The target is an ABM domain-containing protein from Chaetoceros.

Target sequence: MFRQALAKQGSRLSSSQKLSRFLSTKADYTCVHVFVSVKPGTEEAFKTASLANARSSALEPGIARFDVIQQIDDPSKFVLVEVYKNDDAPAAHKETEHYNTWRETVADMMAEPRSAIKYKNIFPETAEGWDYDKDKSLE

Starting minibinder sequence: QTKEYFEKFKDDPDNFSDYLYWKMKQGIKWTEEDLEVFLKHQDKFSKKGKKVLKKAYEEDKKQ

Backbone model:
């Protein structure tokens, strides 16, 4: 009884959870916040174009996350949260058809140049906490 | 107004290319300083982005 209580307290993970945690090692990702301000009246068009881009971007093997978020108290302001798995992934993203279509589509909506700030993830610490499920074919 | 963006982004190739692209779409001509920084950083731009900006600069100079 006492041994089982100590073992349960010292090992909270099942054998399956321990294996999953072992396989989900450290994520060393580049997180980018892209700050966008759009011209009055272009908010819905910007959302539409950005949703199309995000859906395709989420399927890129080098992208762990691609969020489109709108500021609550100023709907003309948006942030794209782009999380890249390696140093080559941002360049690969900018070469895609969906990115270049987006860039051209939203160009006339931009009230000012968009700007980006890069971050390193501190949390989540592992790929499992970030990555989309991209296993569409198990290949 | 655009000088403020130039000073903010001149040392950041990715942001600077977006600044130049925005100027192009607004119909705002490049300054000599814009060109100088473009040439300094052009190898760091995406291939498609560099091609679009270079073509736009050459067309702007013809007018």

All structures here are computed models of binder and target together, and all outcomes are predictions rather than measurements.

Y5F is predicted to have no real effect on binding. Tyr5, in the binder's first helix, lies against the target's Glu112 and Pro113 and hydrogen-bonds to Glu112. Phenylalanine loses that bond but keeps the packing, which suggests the hydroxyl is dispensable. The starting design remains the reference, the best design so far and the one from which each mutant is made.

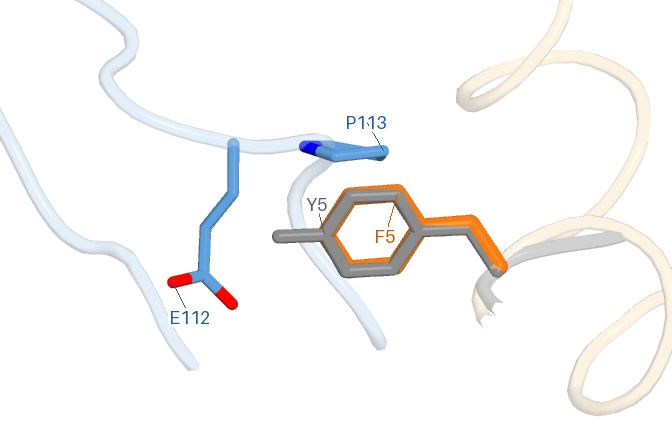
Y5F beside target Glu112 and Pro113, with the old side chain gray, the new one orange and target residues blue. In every panel, a dashed line is a polar contact in that particular model; the text counts only contacts that most of the models share.

The binder is changed by Y5R+S17G+D18E, and the model points to severe impairment. Arg5 trades ring packing on target Glu112 for a salt bridge. In the binder's second helix, Gly17 gives up a glancing contact with target Arg103, while Glu18 keeps the salt bridges to Arg103 and Arg114 but no longer packs on Arg114. Binder Tyr21, Lys47 and Lys48 also lose contacts. Glycine may loosen the helix, though no single mutation can be blamed.

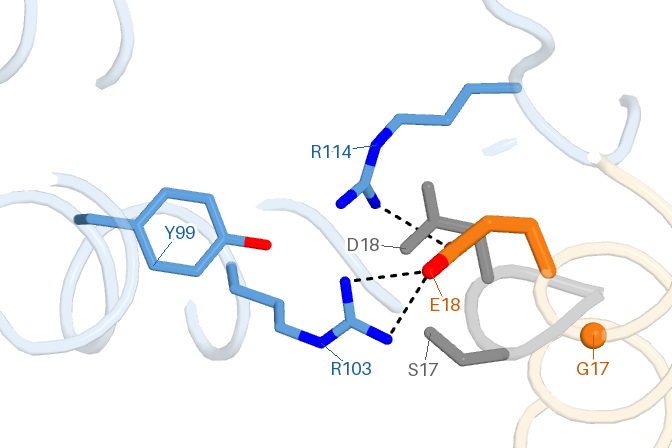
D18E and S17G with target Tyr99, Arg103 and Arg114.

Against the reference, the F9R+Q26W mutant is expected to bind far more weakly. In the reference, binder Phe9 rests on target Ser115 and binder Gln26 hydrogen-bonds to target Lys39. The mutant cannot be placed on the target with confidence, so its contacts are unknown and the two mutations cannot be separated.

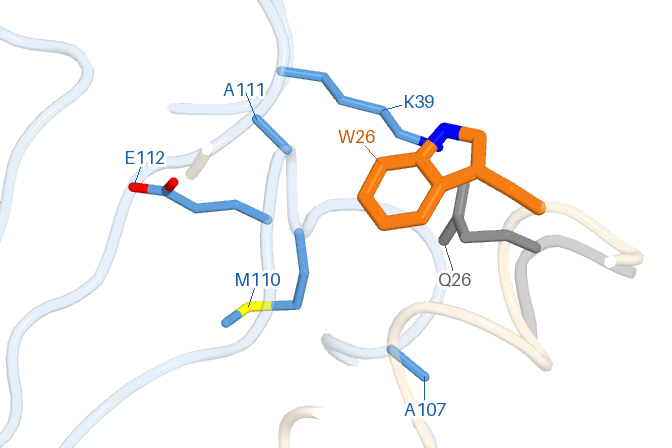
Q26W, with the mutant laid onto the reference pose, near target Lys39, Ala107 and Met110 to Glu112.

The computed verdict on W22L is greatly reduced binding. Trp22, in the binder's second helix, covers the target loop from Met110 to Pro113 and hydrogen-bonds to the Met110 backbone. Leucine loses that bond and the contact with Ala111, and binder Tyr21 comes off target Ala107. The loop seems to need the indole's broad face, its NH donor, or both.

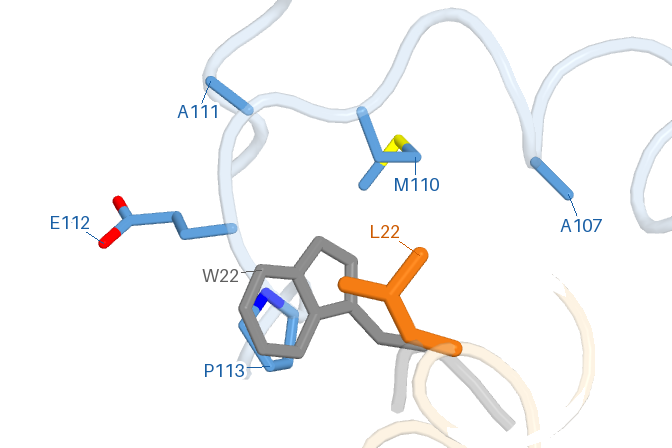
W22L with target Ala107 and Met110 to Pro113.

S17P+Y21W+K48R is a large predicted loss for binding. The pose shifts, and Pro17, a likely helix breaker, makes no lasting contact. Binder Tyr21 packed on target Arg103 and Ala107 and bonded to Glu104, but tryptophan retains only Arg103. In the binder's fourth helix, Arg48 leaves target Glu95 and Asn100 for Lys94, coming close to the like-charged Arg103. Any of these could contribute.

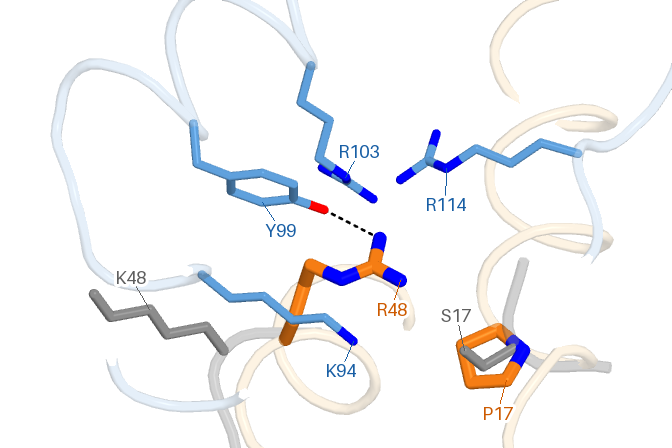
K48R and S17P, with the old binder laid onto the new pose, near target Lys94, Tyr99, Arg103 and Arg114.

Y21A on the target is a probable impairment. Alanine makes none of the tyrosine's contacts with the target helix at Arg103, Glu104 and Ala107, and binder Asp18 loses its salt bridge to Arg103. New packing of binder Lys25 on target Asp108 apparently cannot make up for the missing ring.

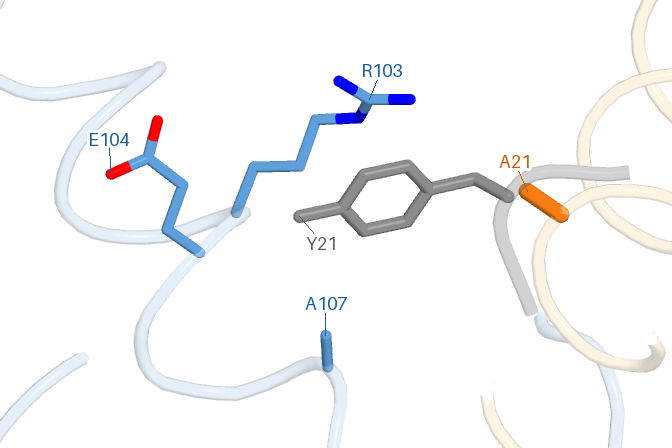
Y21A with target Arg103, Glu104 and Ala107.

N15D+D18L is predicted to weaken binding sharply, and the model finds no reliable placement for the mutant. In the reference, Asn15 of the binder's second helix packs on target Ser115 and hydrogen-bonds to the Ala116 backbone. Aspartate lacks its amide donor, and Leu18 has no polar group for the target's two arginines. Either could matter.

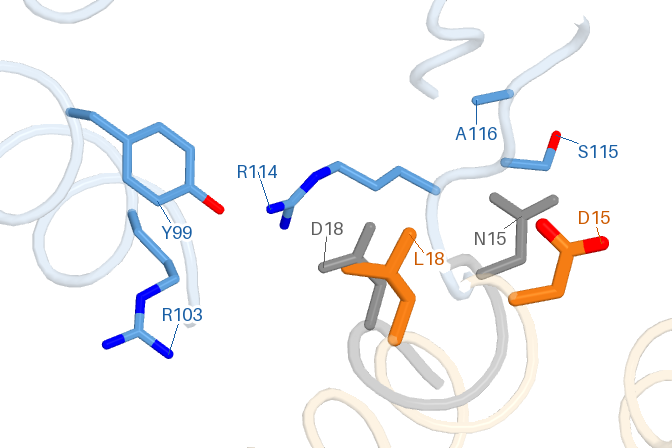
D18L and N15D with target Tyr99, Arg103, Arg114, Ser115 and Ala116.

The binder is changed by S17A, and impairment follows in the model. Ser17 only brushes target Arg103, alanine makes no lasting contact, and binder Asp18 loses its salt bridge to that arginine. A polar side chain at 17 may help position Arg103, but so faint a contact explains the result poorly.

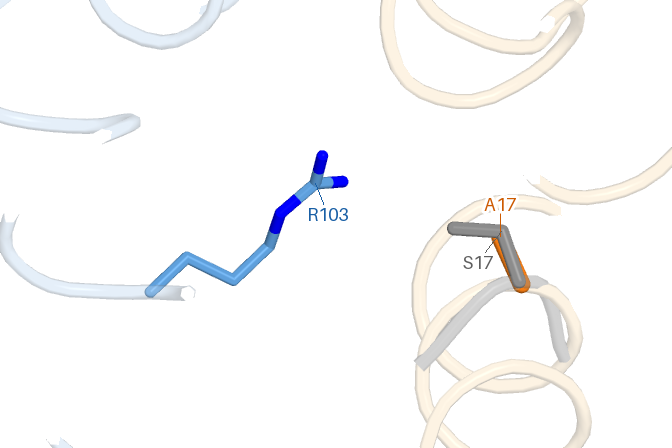
S17A beside target Arg103.

The Y21F mutant and the reference are expected to bind about equally. Phe21 loses the hydrogen bond to target Glu104 but packs on Arg103, Glu104 and Ala107. Set beside Y21A, this suggests the ring does the work. The reference keeps its tyrosine.

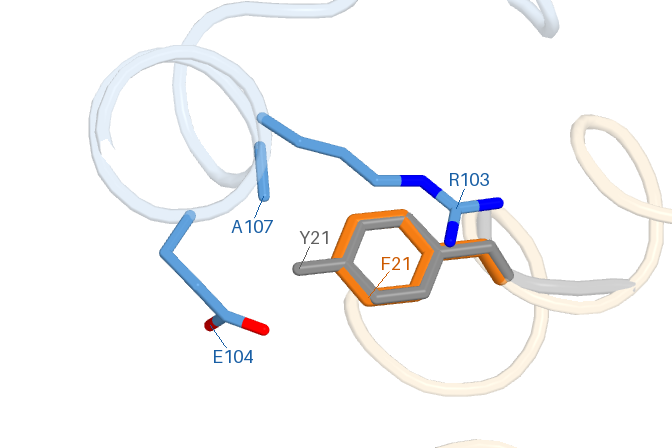
Y21F with target Arg103, Glu104 and Ala107.

The computed verdict on D18S is essentially unchanged binding. Serine gives up both salt bridges, to target Arg103 and Arg114, and keeps only the packing on Arg114. Binder position 18 therefore seems not to need a charge, and a lost Asp18 salt bridge is unlikely by itself to explain the earlier losses. The reference stays as it is.

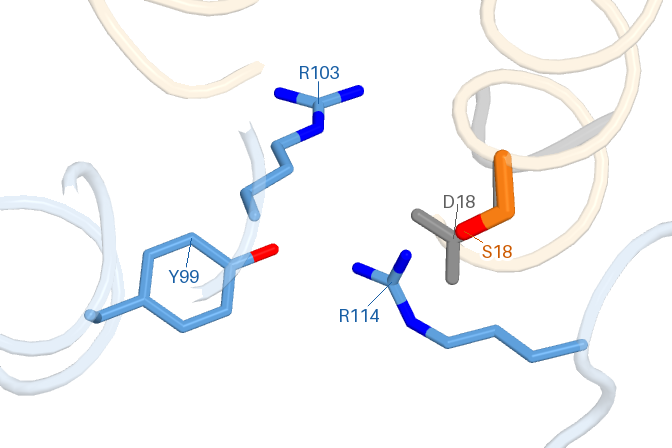
D18S with target Tyr99, Arg103 and Arg114.

Y19I is a predicted loss for binding. Both side chains pack on target Pro113 from the binder's second helix, but with isoleucine the neighbors slip: binder Tyr5, Asn15 and Trp22 stop packing on target Glu112, Ser115 and Met110, respectively. The tyrosine ring may brace the side chains around it.

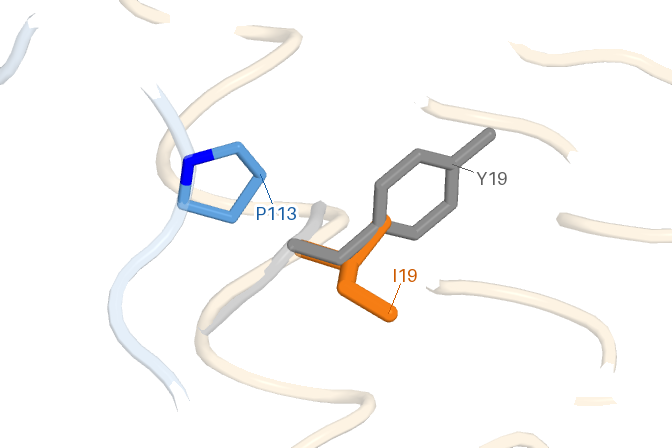
Y19I beside target Pro113.

G49S on the target is a probable improvement. Gly49, in the binder's fourth helix, hardly reaches target Arg103, whereas serine hydrogen-bonds to it. The small hydroxyl plausibly gives the arginine a partner without crowding it. This mutant becomes the reference.

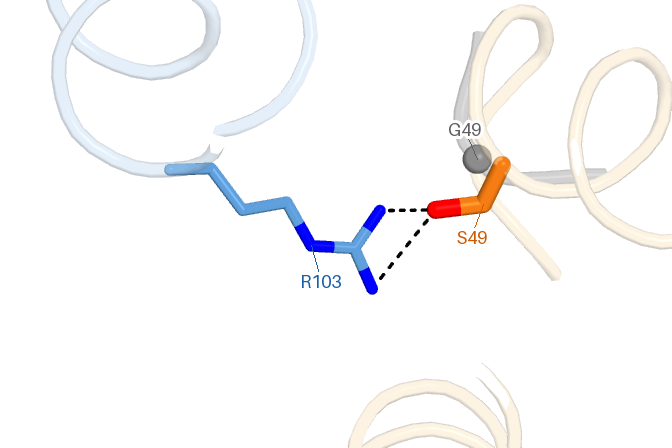
G49S beside target Arg103.

S17D+E32K is predicted to improve binding. Asp17 turns the serine's faint contact with target Arg103 into a salt bridge. Position 32, in the binder's third helix, has no lasting target contact before or after. The new charge pair is the likelier cause, though it is not tested alone. Both mutations join G49S in the reference.

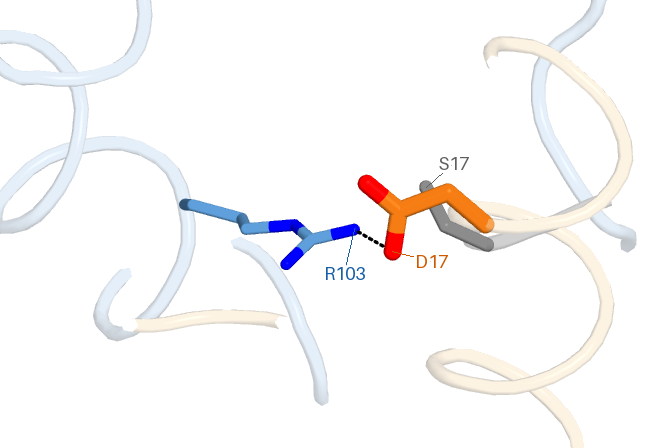
S17D beside target Arg103.

The binder is changed by N15F+D18Q+K47G, and the expected result is heavy impairment. Phe15 packs on target Ala116 and Lys118 but loses the hydrogen bond to the Ala116 backbone. Gln18 replaces the salt bridges with a bond to the Arg114 backbone, while Gly47 keeps its backbone bond to target Glu95. Binder Asp14 swaps its salt bridge to target Lys94 for a backbone bond. Binder Asp17 and Ser49 both lose Arg103, which may account for much of the drop, though the mutation responsible is unclear.

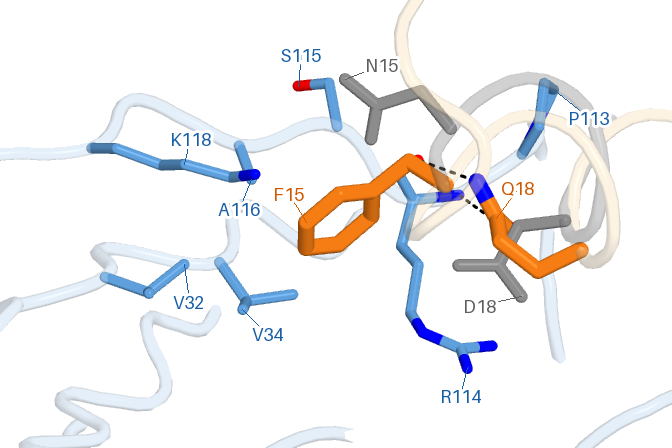
N15F and D18Q with target Val32, Val34, Pro113 to Ala116 and Lys118.

Compared with the reference, the K8R+D18N+D60N mutant binds more tightly in the model. In the binder's first helix, Arg8 hydrogen-bonds to target Ser115, which lysine only grazed. Asn18 exchanges the salt bridges to Arg103 and Arg114 for hydrogen bonds and still packs on Arg114, consistent with D18S showing charge to be optional. Position 60, in the fourth helix, stays clear of the target. The credit cannot be divided, and all three mutations enter the reference.

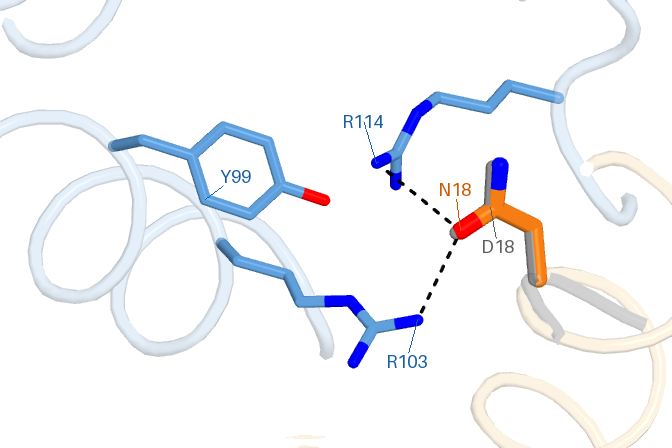
D18N with target Tyr99, Arg103 and Arg114.

The computed verdict on Y21S is much reduced binding. Ser21 hydrogen-bonds to target Arg103 but loses the ring's packing on Arg103 and Ala107. Binder Arg8 and Asn18 lose their bonds to target Ser115 and Arg103, and binder Phe9 lifts off target Pro113. As with alanine, a small side chain seems unable to keep the helix seated.

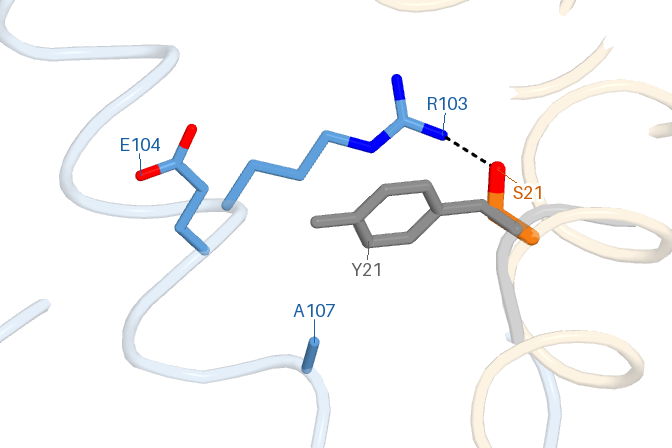
Y21S with target Arg103, Glu104 and Ala107.

D17L+S49F is a large predicted loss for binding. Leu17 abandons the salt bridge to target Arg103, and Phe49 packs on the arginine where serine hydrogen-bonded. Binder Tyr21 gains a bond to Arg103, but Asn18 loses its own, and binder Lys47 parts from target Glu95. Together the mutations put hydrophobic groups in place of the arginine's polar partners, which probably suits it poorly.

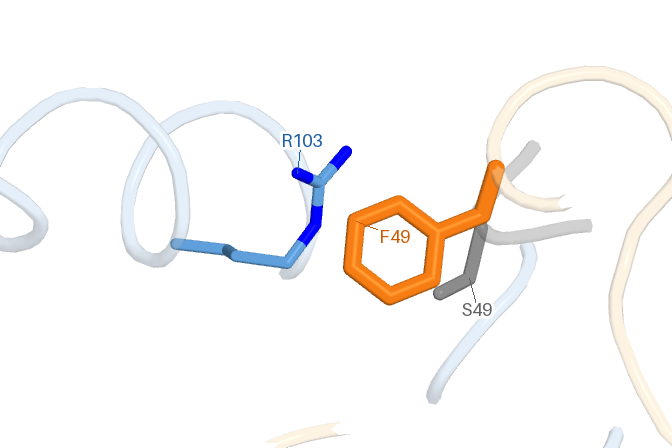
S49F beside target Arg103.

The best design is the last reference, K8R+S17D+D18N+E32K+G49S+D60N. It is predicted to bind far better than the start, with a confidently modeled interface.

Final sequence: QTKEYFERFKDDPDNFDNYLYWKMKQGIKWTKEDLEVFLKHQDKFSKKSKKVLKKAYEENKKQ

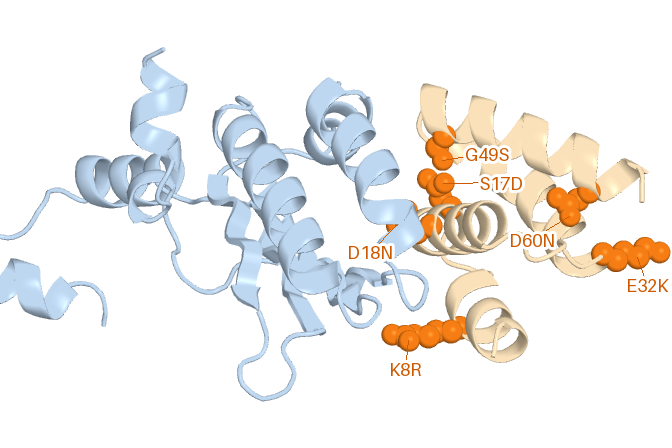
The final complex, with the target pale blue, the binder pale orange and side chains that differ from the start as orange spheres.

The predictions favor a binder with an aromatic center and polar contacts around it. At the center, binder Trp22 covers the target's Met110 to Pro113 loop, Tyr19 rests on Pro113, and tyrosine or phenylalanine at 21 lies across Arg103 and Ala107. Either of those two rings also serves at binder position 5, against target Glu112 and Pro113.

Target Arg103 appears to want compact, oxygen-bearing partners, here binder Asp17, Asn18 and Ser49, and position 18 need not be charged. Along the target strand, the best model has binder Arg8 and Phe9 at Ser115, Asn15 bonded to the Ala116 backbone, and Asp14 bridging Lys118 and the helical Lys94. Binder Lys47 and Lys48 meet target Glu95 and Glu104, and binder Gln26 reaches target Lys39, though none of these peripheral contacts is tested alone.

The predictions argue against replacing the rings at binder positions 19, 21 and 22 with smaller, nonaromatic side chains, and against alanine at 17. On the weaker evidence of combined mutations, they also disfavor glycine or proline at 17, replacing Asn15, and bulky hydrophobic groups at 17, 18 or 49, around the target's Arg103.